# Fitting an antibody to a Pedobacter cold shock protein

A phenylalanine sits in a loop of this small protein, its oily ring surrounded in the sequence by charged and polar neighbours. The target is a cold shock protein of the CspA family from Pedobacter, possibly a single domain of it, and the binder is an antibody Fv. All structures and binding effects here came from computation, not from experiment.

Target sequence: MRTTGKVKWFNSAKGFGFITPEDGGKDIFVHFSAIAGDSFRELNEGDSVEFELNEGKKGPEASNVTVL

Starting design: VH: QVQLQESGPGLVKPSETLSLTCTVSGGGYDVIFLNLGWIRQPPGKGLEWIGSINGSGTTLYNPSLKSRVTISVDTSKNQFSLKMNSMTAADTAVYYCARIGVRRRRRRRRYTEAWFDYWGQGTLVTVSS VL: QSALTQPPSVSGAPGQRVAISCTGSSANIDDGNVIHWYQQLPRTAPKLLIYGANKRPSGVPDRFSGSQSGTSASLVITGLQPEDEADYFCQSYLSGSSRFVFGTGTKVTVL

Here is the predicted structure of the unmutated complex.
Amino acid sequence: MRTTGKVKWFNSAKGFGFITPEDGGKDIFVHFSAIAGDSFRELNEGDSVEFELNEGKKGPEASNVTVL
Amino acid sequence: QVQLQESGPGLVKPSETLSLTCTVSGGGYDVIFLNLGWIRQPPGKGLEWIGSINGSGTTLYNPSLKSRVTISVDTSKNQFSLKMNSMTAADTAVYYCARIGVRRRRRRRRYTEAWFDYWGQGTLVTVSS
Amino acid sequence: QSALTQPPSVSGAPGQRVAISCTGSSANIDDGNVIHWYQQLPRTAPKLLIYGANKRPSGVPDRFSGSQSGTSASLVITGLQPEDEADYFCQSYLSGSSRFVFGTGTKVTVL
């Protein structure tokens, strides 16, 4: 099931960030390796994204993230 | 702030292979997270994009050069490499590596903006017998 | 395949305004044809001057401005200074074909 949100911040030097879900739940971790689409593996603050929400060992985590 | 430094031989004989490296330092960057381009400039002339690579090793190439060019990344050395086969006098140029900045947008459909926000100093490669 | 076309040279006196055009073909009109600009001082590497058509990176003076409408982009230098004498290049990334394209370059001369 795919969910939407906005990128809260993404640290391009360290390759991770967080997504604020559209429904106002807890921020969701995103690793650069989860970014789909073109060959560039970077997100920008404020990007609208669609993703699959997974339960990771350290809390909710996004996979198959595409920028809308 | 990230720093990029090209290195390699300044002189290459015709028909031989050019091999350059781009070393990444500063800014807290690990090359696995970077998008990097190689660009060249013949003396007194304009800029030509050679190709690009991300830290996972995914490449894009200028179609006019693709048959002769290989771009790679070595994450353990924080280095990107450029190899270009079959060099000729027309390949004499200053060679640059540059970090690629990216912004994704949507109007009617999704598209990517991409530009070169940090450049190395460049290294002159002369092809001469 | 078309390059981005720029005038070969422009000139102005100190304090004056100069404008540099960057024009793409119809093949460069679709989404992703946003123009970025670089300054190349003599014997140095290019430096990002304007990105996203009109945004200045930190450290670029506000006398440099960019704009874009349709197939045409413009870089404007107001209050021209001797240190602005350089080559200027526009660039786009063609998102549909995953290619970077540079403009033909413009030499700015300060009289």

Residues are numbered sequentially along each chain, not by an antibody numbering scheme. A script chose the substitutions, and each variant was built on and compared with the best design so far.

## Heavy-chain Asp30Tyr and Phe33Ser

With Asp30Tyr and Phe33Ser in heavy-chain CDR-H1, the antibody was predicted to bind more tightly, and the variant became the best design so far. The starting design could not be placed reliably on the target. Now Ser33 hydrogen-bonded to the backbone of target Ser12 and Ala13, while Tyr30 grazed Ala13. A small hydroxyl side chain can approach a loop's backbone where a phenyl ring may get in the way, though either substitution could have brought the gain.

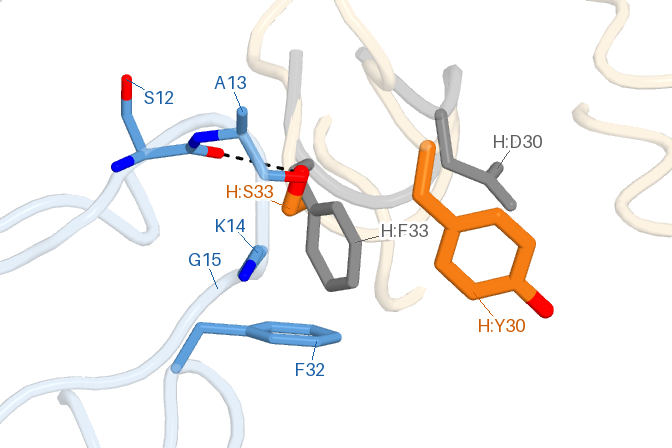
Heavy-chain Phe33Ser and Asp30Tyr near target Ser12, Ala13 and Phe32, with old side chains gray, new ones orange and target residues blue. Each close-up shows one of several predicted models, with close polar atoms joined by dashes; the text goes by what most predictions agree on, which may be fewer bonds.

## Heavy-chain Thr112His and light-chain Tyr93Trp

Pairing heavy-chain Thr112His with light-chain Tyr93Trp gave a variant predicted to bind far more weakly, and it was dropped. In CDR-H3, Thr112 had hydrogen-bonded to target Asp38 and lain against Phe40, the loop phenylalanine, which Tyr93 of CDR-L3 also touched. Both replacements are larger and may have crowded that ring, but the variant had no dependable pose to inspect.

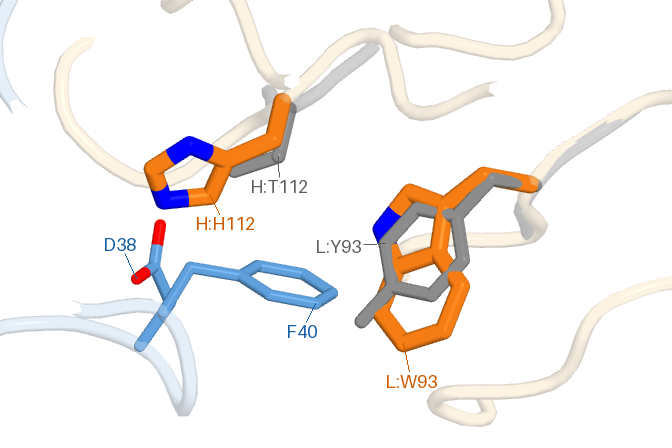
Heavy-chain Thr112His and light-chain Tyr93Trp, laid onto the earlier pose beside target Asp38 and Phe40.

## Heavy-chain Asn35Val, Arg99Asn and Val102Tyr

Heavy-chain Asn35Val, Arg99Asn and Val102Tyr together led to much weaker predicted binding and were discarded. Asn35 and Val102 had flanked target Phe40, with Asn35 also hydrogen-bonding to the Arg41 backbone. Arg99 had formed a hydrogen bond with target Ser12 and a salt bridge with Glu42. The model could not settle on a complex, so lost polar bonds and tyrosine's extra bulk both remained possible causes.

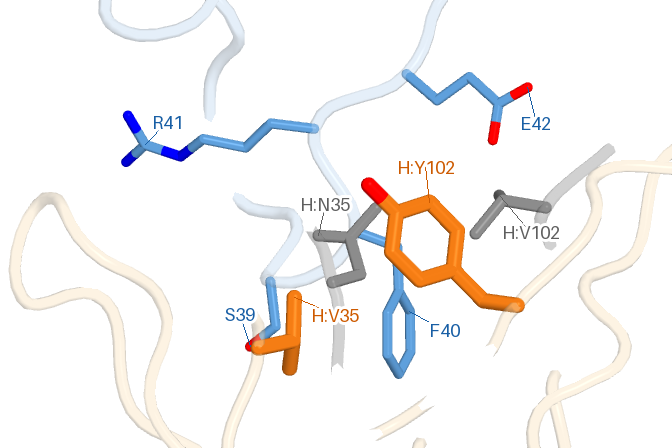
Heavy-chain Asn35Val and Val102Tyr near target Phe40, Arg41 and Glu42.

## Heavy-chain Asn35Ser and light-chain Phe100Leu

The variant carrying heavy-chain Asn35Ser and light-chain Phe100Leu was predicted to bind far more weakly and was set aside. Both original residues had rested against target Phe40. Serine stays polar but may be too short to reach the Arg41 backbone, and leucine stays hydrophobic but lacks a flat aromatic face. With the pose uncertain, these were only inferences.

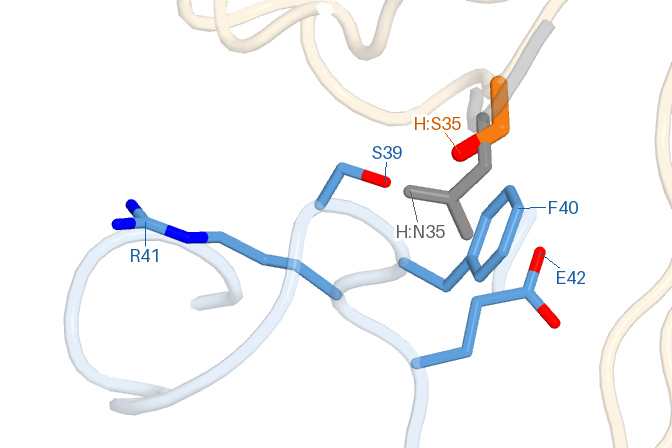
Heavy-chain Asn35Ser beside target Phe40 and Arg41.

## Heavy-chain Tyr30Thr, Arg99Gln and Arg104Glu

Predicted binding fell sharply with heavy-chain Tyr30Thr, Arg99Gln and Arg104Glu, and none was kept. Tyr30 had only skimmed the target, but Arg104 had salt-bridged to Asp38, hydrogen-bonded to the backbone of Phe40 and Glu42, and leaned on Val67. Glutamate would bring negative charge to this acidic patch, while glutamine at 99 could not keep the salt bridge to Glu42. No reliable pose emerged.

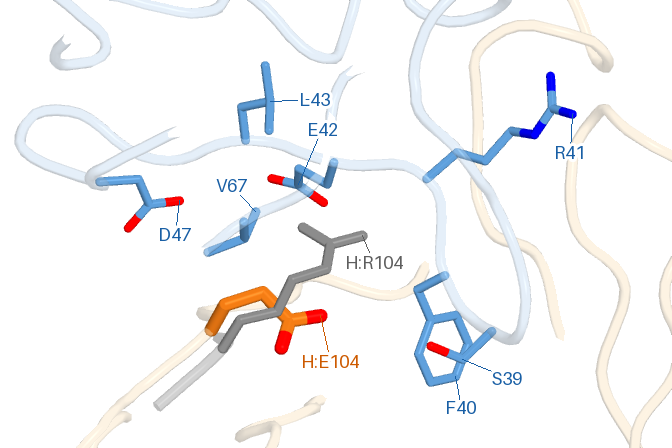
Heavy-chain Arg104Glu near target Phe40, Glu42 and Val67.

## Heavy-chain Asn35Ala and Val102His, light-chain Tyr93Gln

Combining heavy-chain Asn35Ala and Val102His with light-chain Tyr93Gln yielded an antibody expected to bind much more weakly, so the best design so far stood. All these positions had lined the space around target Phe40, and the variant could not be positioned with confidence. Alanine cannot make asparagine's side-chain hydrogen bond, and histidine and glutamine probably offer the ring a more polar, differently shaped surface.

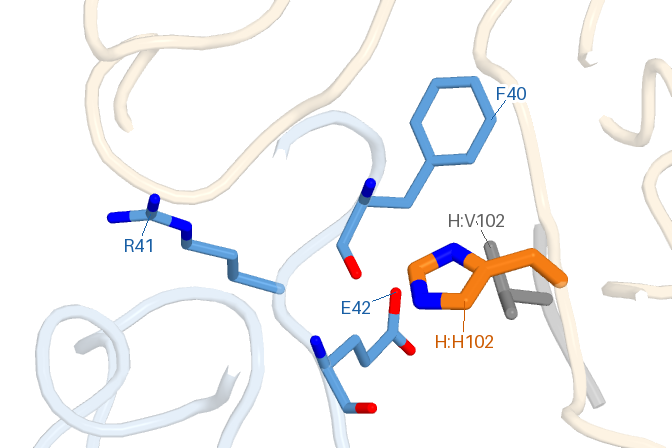
Heavy-chain Val102His next to target Phe40 and Glu42.

## Heavy-chain Thr58Ile and Ala114Ser

With heavy-chain Thr58Ile and Ala114Ser, the antibody was predicted to bind more weakly, and the pair was dropped. Thr58 in CDR-H2 had lightly touched target Ser39 and Arg41, and Ala114 had sat against Phe40. Removing a hydroxyl near polar residues and adding one beside a hydrophobic ring could each be unfavorable, though the variant's placement was too uncertain to tell.

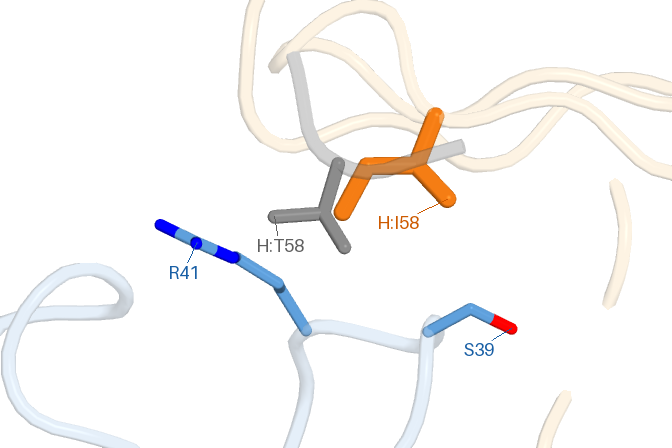
Heavy-chain Thr58Ile near target Ser39 and Arg41.

## Heavy-chain Gly101Arg and Phe116Tyr

Heavy-chain Gly101Arg and Phe116Tyr produced a variant predicted to bind more tightly, and both were carried forward. Gly101 had made no lasting contact, whereas Arg101 lay along target Glu42 and formed a salt bridge with it. Heavy-chain Val102 also gained packing against Glu42. In exchange, Arg99 lost its bonds to target Ser12 and Glu42, and Arg110 its packing against Leu68.

Position 116 made no sustained contact before or after. A better-placed partner for Glu42 was thus a plausible explanation, although Arg101 was not introduced alone.

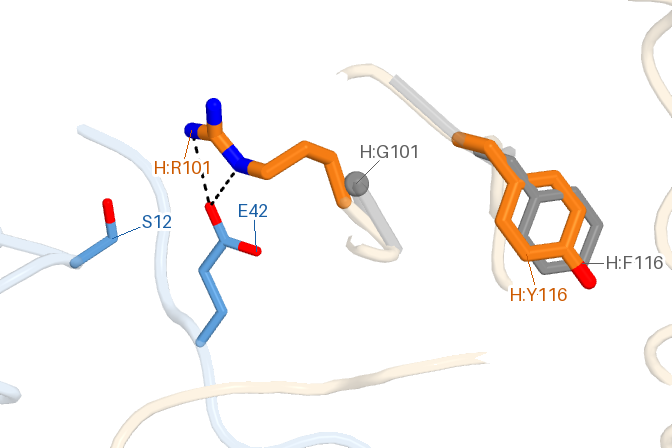
Heavy-chain Gly101Arg and Phe116Tyr, with target Ser12 and Glu42.

## Heavy-chain Gly28Leu and Arg101Tyr

Far weaker binding was predicted for heavy-chain Gly28Leu with Arg101Tyr, and the variant was rejected. Gly28 had just brushed target Ala13, and leucine might have restricted the shape of CDR-H1. Tyrosine at 101 has no positive charge to pair with target Glu42. The model gave no trustworthy complex.

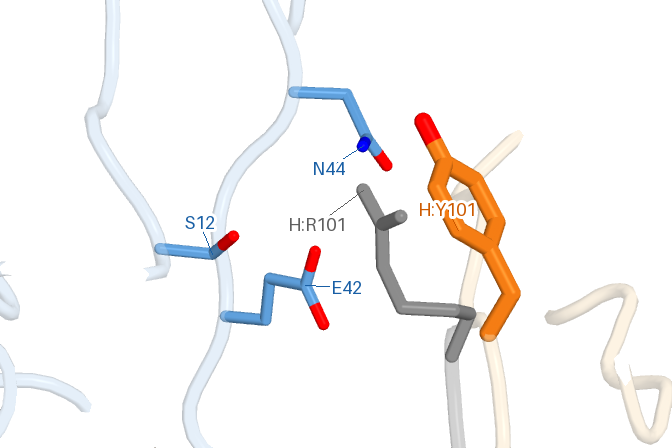
Heavy-chain Arg101Tyr near target Ser12, Glu42 and Asn44.

## Heavy-chain Val102Asp and Arg110Tyr, light-chain Tyr93Asp

The variant with heavy-chain Val102Asp and Arg110Tyr plus light-chain Tyr93Asp was predicted to bind much more weakly and went no further. Val102 had nestled against target Phe40 and Glu42, its backbone hydrogen-bonding to the latter, and Tyr93 had also contacted Phe40. Arg110 had merely grazed target Val67 and Leu68. The pose became unreliable, perhaps because carboxylates are costly to bury beside a phenyl ring and one would also approach Glu42.

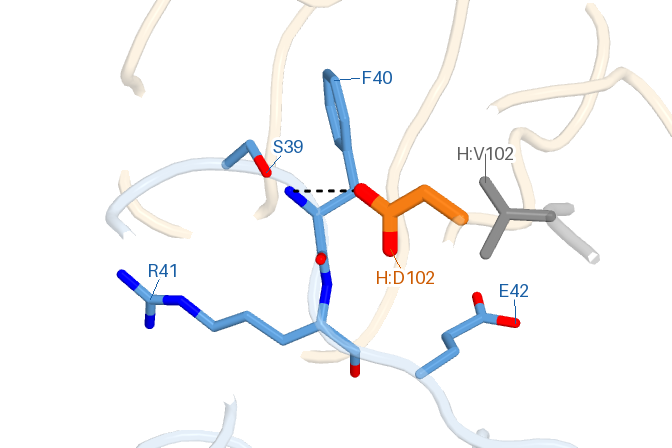
Heavy-chain Val102Asp beside target Phe40 and Glu42.

## Heavy-chain Asn54Tyr and Arg104Tyr

Introducing heavy-chain Asn54Tyr and Arg104Tyr greatly weakened predicted binding, and neither was retained. Asn54 had hydrogen-bonded to the backbone of target Ser39 and rested on Arg41. A rigid ring might not fit there, and at 104 it could not reproduce arginine's salt bridge to Asp38 or its spread of backbone hydrogen bonds. The variant found no convincing placement.

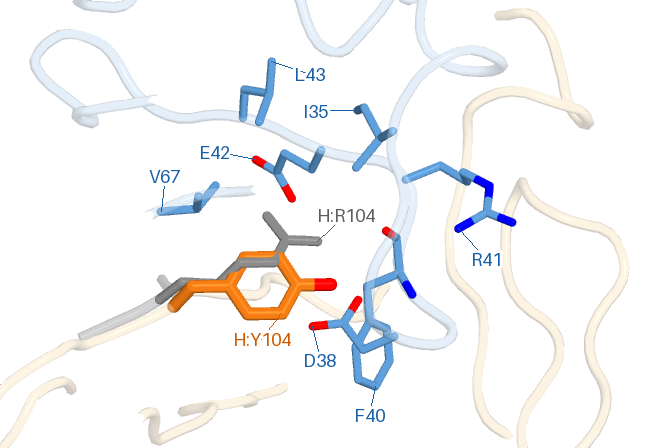
Heavy-chain Arg104Tyr, laid onto the earlier pose near target Asp38, Phe40, Glu42 and Val67.

## Heavy-chain Ile32Asn and Arg101Thr

Heavy-chain Ile32Asn and Arg101Thr gave an antibody predicted to bind far more weakly, leaving the best design so far unchanged. Ile32 had packed against Phe32 in the target's helix, and Arg101 had paired with Glu42. Threonine is short and neutral, so that salt bridge could not survive. Without a credible pose, the part played by Asn32 stayed unclear.

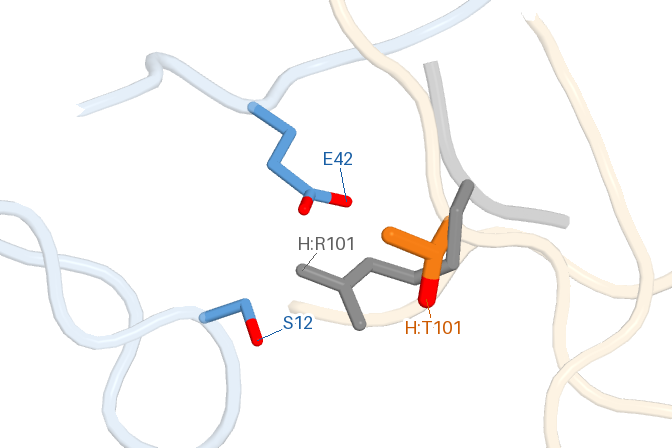
Heavy-chain Arg101Thr with target Ser12 and Glu42.

## Heavy-chain Ser33Ile and Arg103Tyr

Weaker binding was predicted after heavy-chain Ser33Ile and Arg103Tyr, and the variant was not kept. Ile33 packed against target Ala13, Lys14 and Phe32 but gave up serine's hydrogen bonds to the Ser12 and Ala13 backbone. Tyr103 settled against target Asn44, which arginine had only skimmed, and heavy-chain Ser56 gained a hydrogen bond to Arg41. The new contacts apparently did not repay the loss of backbone bonding or of arginine's charge.

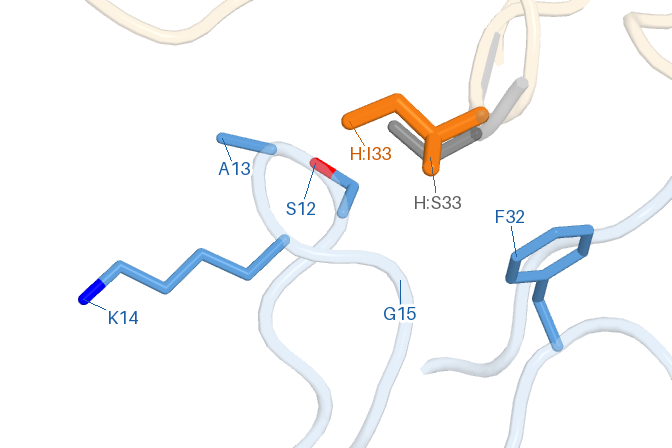
Heavy-chain Ser33Ile near target Ser12, Ala13, Lys14 and Phe32.

## Heavy-chain Ile32Glu, Ser56Gly and Gly57Arg

With heavy-chain Ile32Glu, Ser56Gly and Gly57Arg, the antibody was predicted to bind far more tightly and became the best design so far. Glu32 only grazed target Phe32, where isoleucine had packed. Gly56 lost serine's faint contacts with target Phe32 and Arg41, and position 57 made no consistent contact before or after.

Nearby, heavy-chain Asn54 traded packing on target Arg41 for Ser39 and Phe40, Thr58 closed onto Ser39, and Ser33 lost its bond to Ser12. Moving a glycine may have let CDR-H2 reseat itself, but the substituted residues' own contacts did not explain the gain.

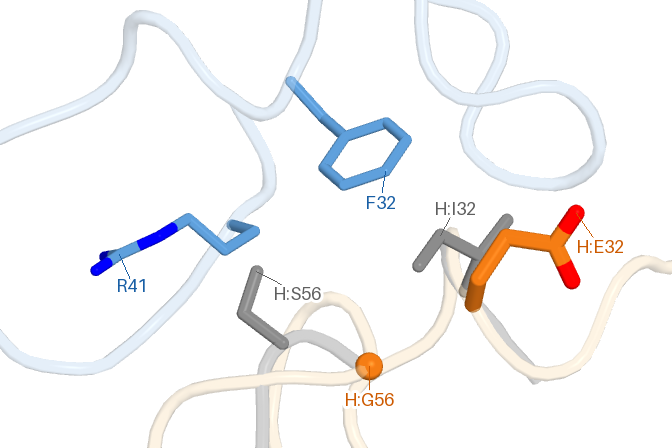
Heavy-chain Ile32Glu and Ser56Gly near target Phe32 and Arg41.

## Heavy-chain Glu32Lys and Ser33Tyr

The variant bearing heavy-chain Glu32Lys and Ser33Tyr was predicted to bind more weakly and was discarded. Like glutamate, Lys32 hardly reached target Phe32. Tyr33 lay against target Lys14, Gly15 and Phe32 but lost serine's bond to the Ala13 backbone.

Elsewhere in the heavy chain, Asn35 gained a hydrogen bond to target Glu42, Asn54 swapped its bond to the Ser39 backbone for one to the side chain, and Leu60 left Ser39. Arg57 came close to the like-charged target Arg41. Bulk at 33 may have shifted the fit, although the charge reversal at 32 could also have mattered.

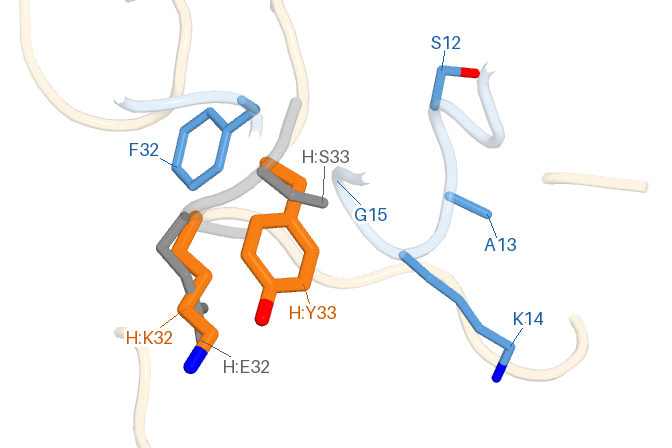
Heavy-chain Ser33Tyr and Glu32Lys near target Ala13, Lys14, Gly15 and Phe32.

## Heavy-chain Thr58Tyr and Arg101Asn

Heavy-chain Thr58Tyr together with Arg101Asn was predicted to bind much more weakly, and both were dropped. Thr58 had by now packed against target Ser39 and hydrogen-bonded to Arg41, while tyrosine would hold its hydroxyl much farther out. Asn101, like tyrosine and threonine at that position, lacked the charge for Glu42. The model could not place this variant reliably.

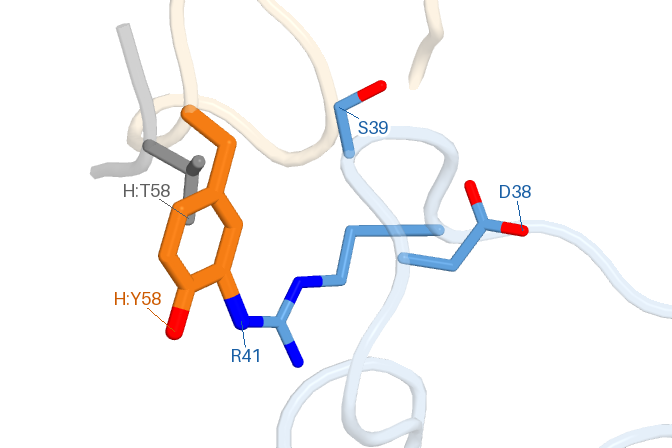
Heavy-chain Thr58Tyr near target Asp38, Ser39 and Arg41.

## What this target wants from a binder

The best design overall carried heavy-chain Asp30Tyr, Ile32Glu, Phe33Ser, Ser56Gly, Gly57Arg, Gly101Arg and Phe116Tyr. It was predicted to bind far more tightly than the start, with a confidently modelled interface.

Final design: VH: QVQLQESGPGLVKPSETLSLTCTVSGGGYYVESLNLGWIRQPPGKGLEWIGSINGGRTTLYNPSLKSRVTISVDTSKNQFSLKMNSMTAADTAVYYCARIRVRRRRRRRRYTEAWYDYWGQGTLVTVSS VL: QSALTQPPSVSGAPGQRVAISCTGSSANIDDGNVIHWYQQLPRTAPKLLIYGANKRPSGVPDRFSGSQSGTSASLVITGLQPEDEADYFCQSYLSGSSRFVFGTGTKVTVL

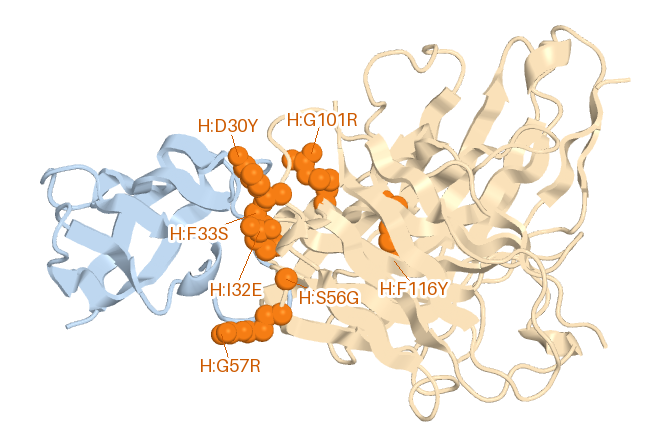
The final complex, with the target pale blue, the binder pale orange and side chains that differ from the start as orange spheres.

Because substitutions always came in groups, preferences at single positions are inferences. The predictions favored a close-fitting pocket for target Phe40, formed by compact heavy-chain Ile100, Val102, Thr112 and Ala114, the amides of heavy-chain Asn35 and Asn54, and the rings of light-chain Tyr93 and Phe100.

Around that pocket, they favored positive charge facing the target's acids: heavy-chain Arg101 for Glu42, and Arg104 for Asp38 and the nearby backbone. Short polar heavy-chain residues supplied further hydrogen bonds, with Ser33, Asn35 and Asn54 reaching the backbone of target Ala13, Arg41 and Ser39 respectively, Thr58 reaching Arg41, and Thr112 reaching Asp38. At the edges, heavy-chain Tyr29, Leu60 and Arg110 rested on target Ala13, Ser39 and Leu68.

The predictions argued against enlarging the lining of the Phe40 pocket or making it more polar, bringing negative charge near target Asp38 or Glu42, replacing heavy-chain Arg101 or Arg104, and trading the small hydrogen-bonding side chains at heavy-chain 33, 54 and 58 for bulky ones.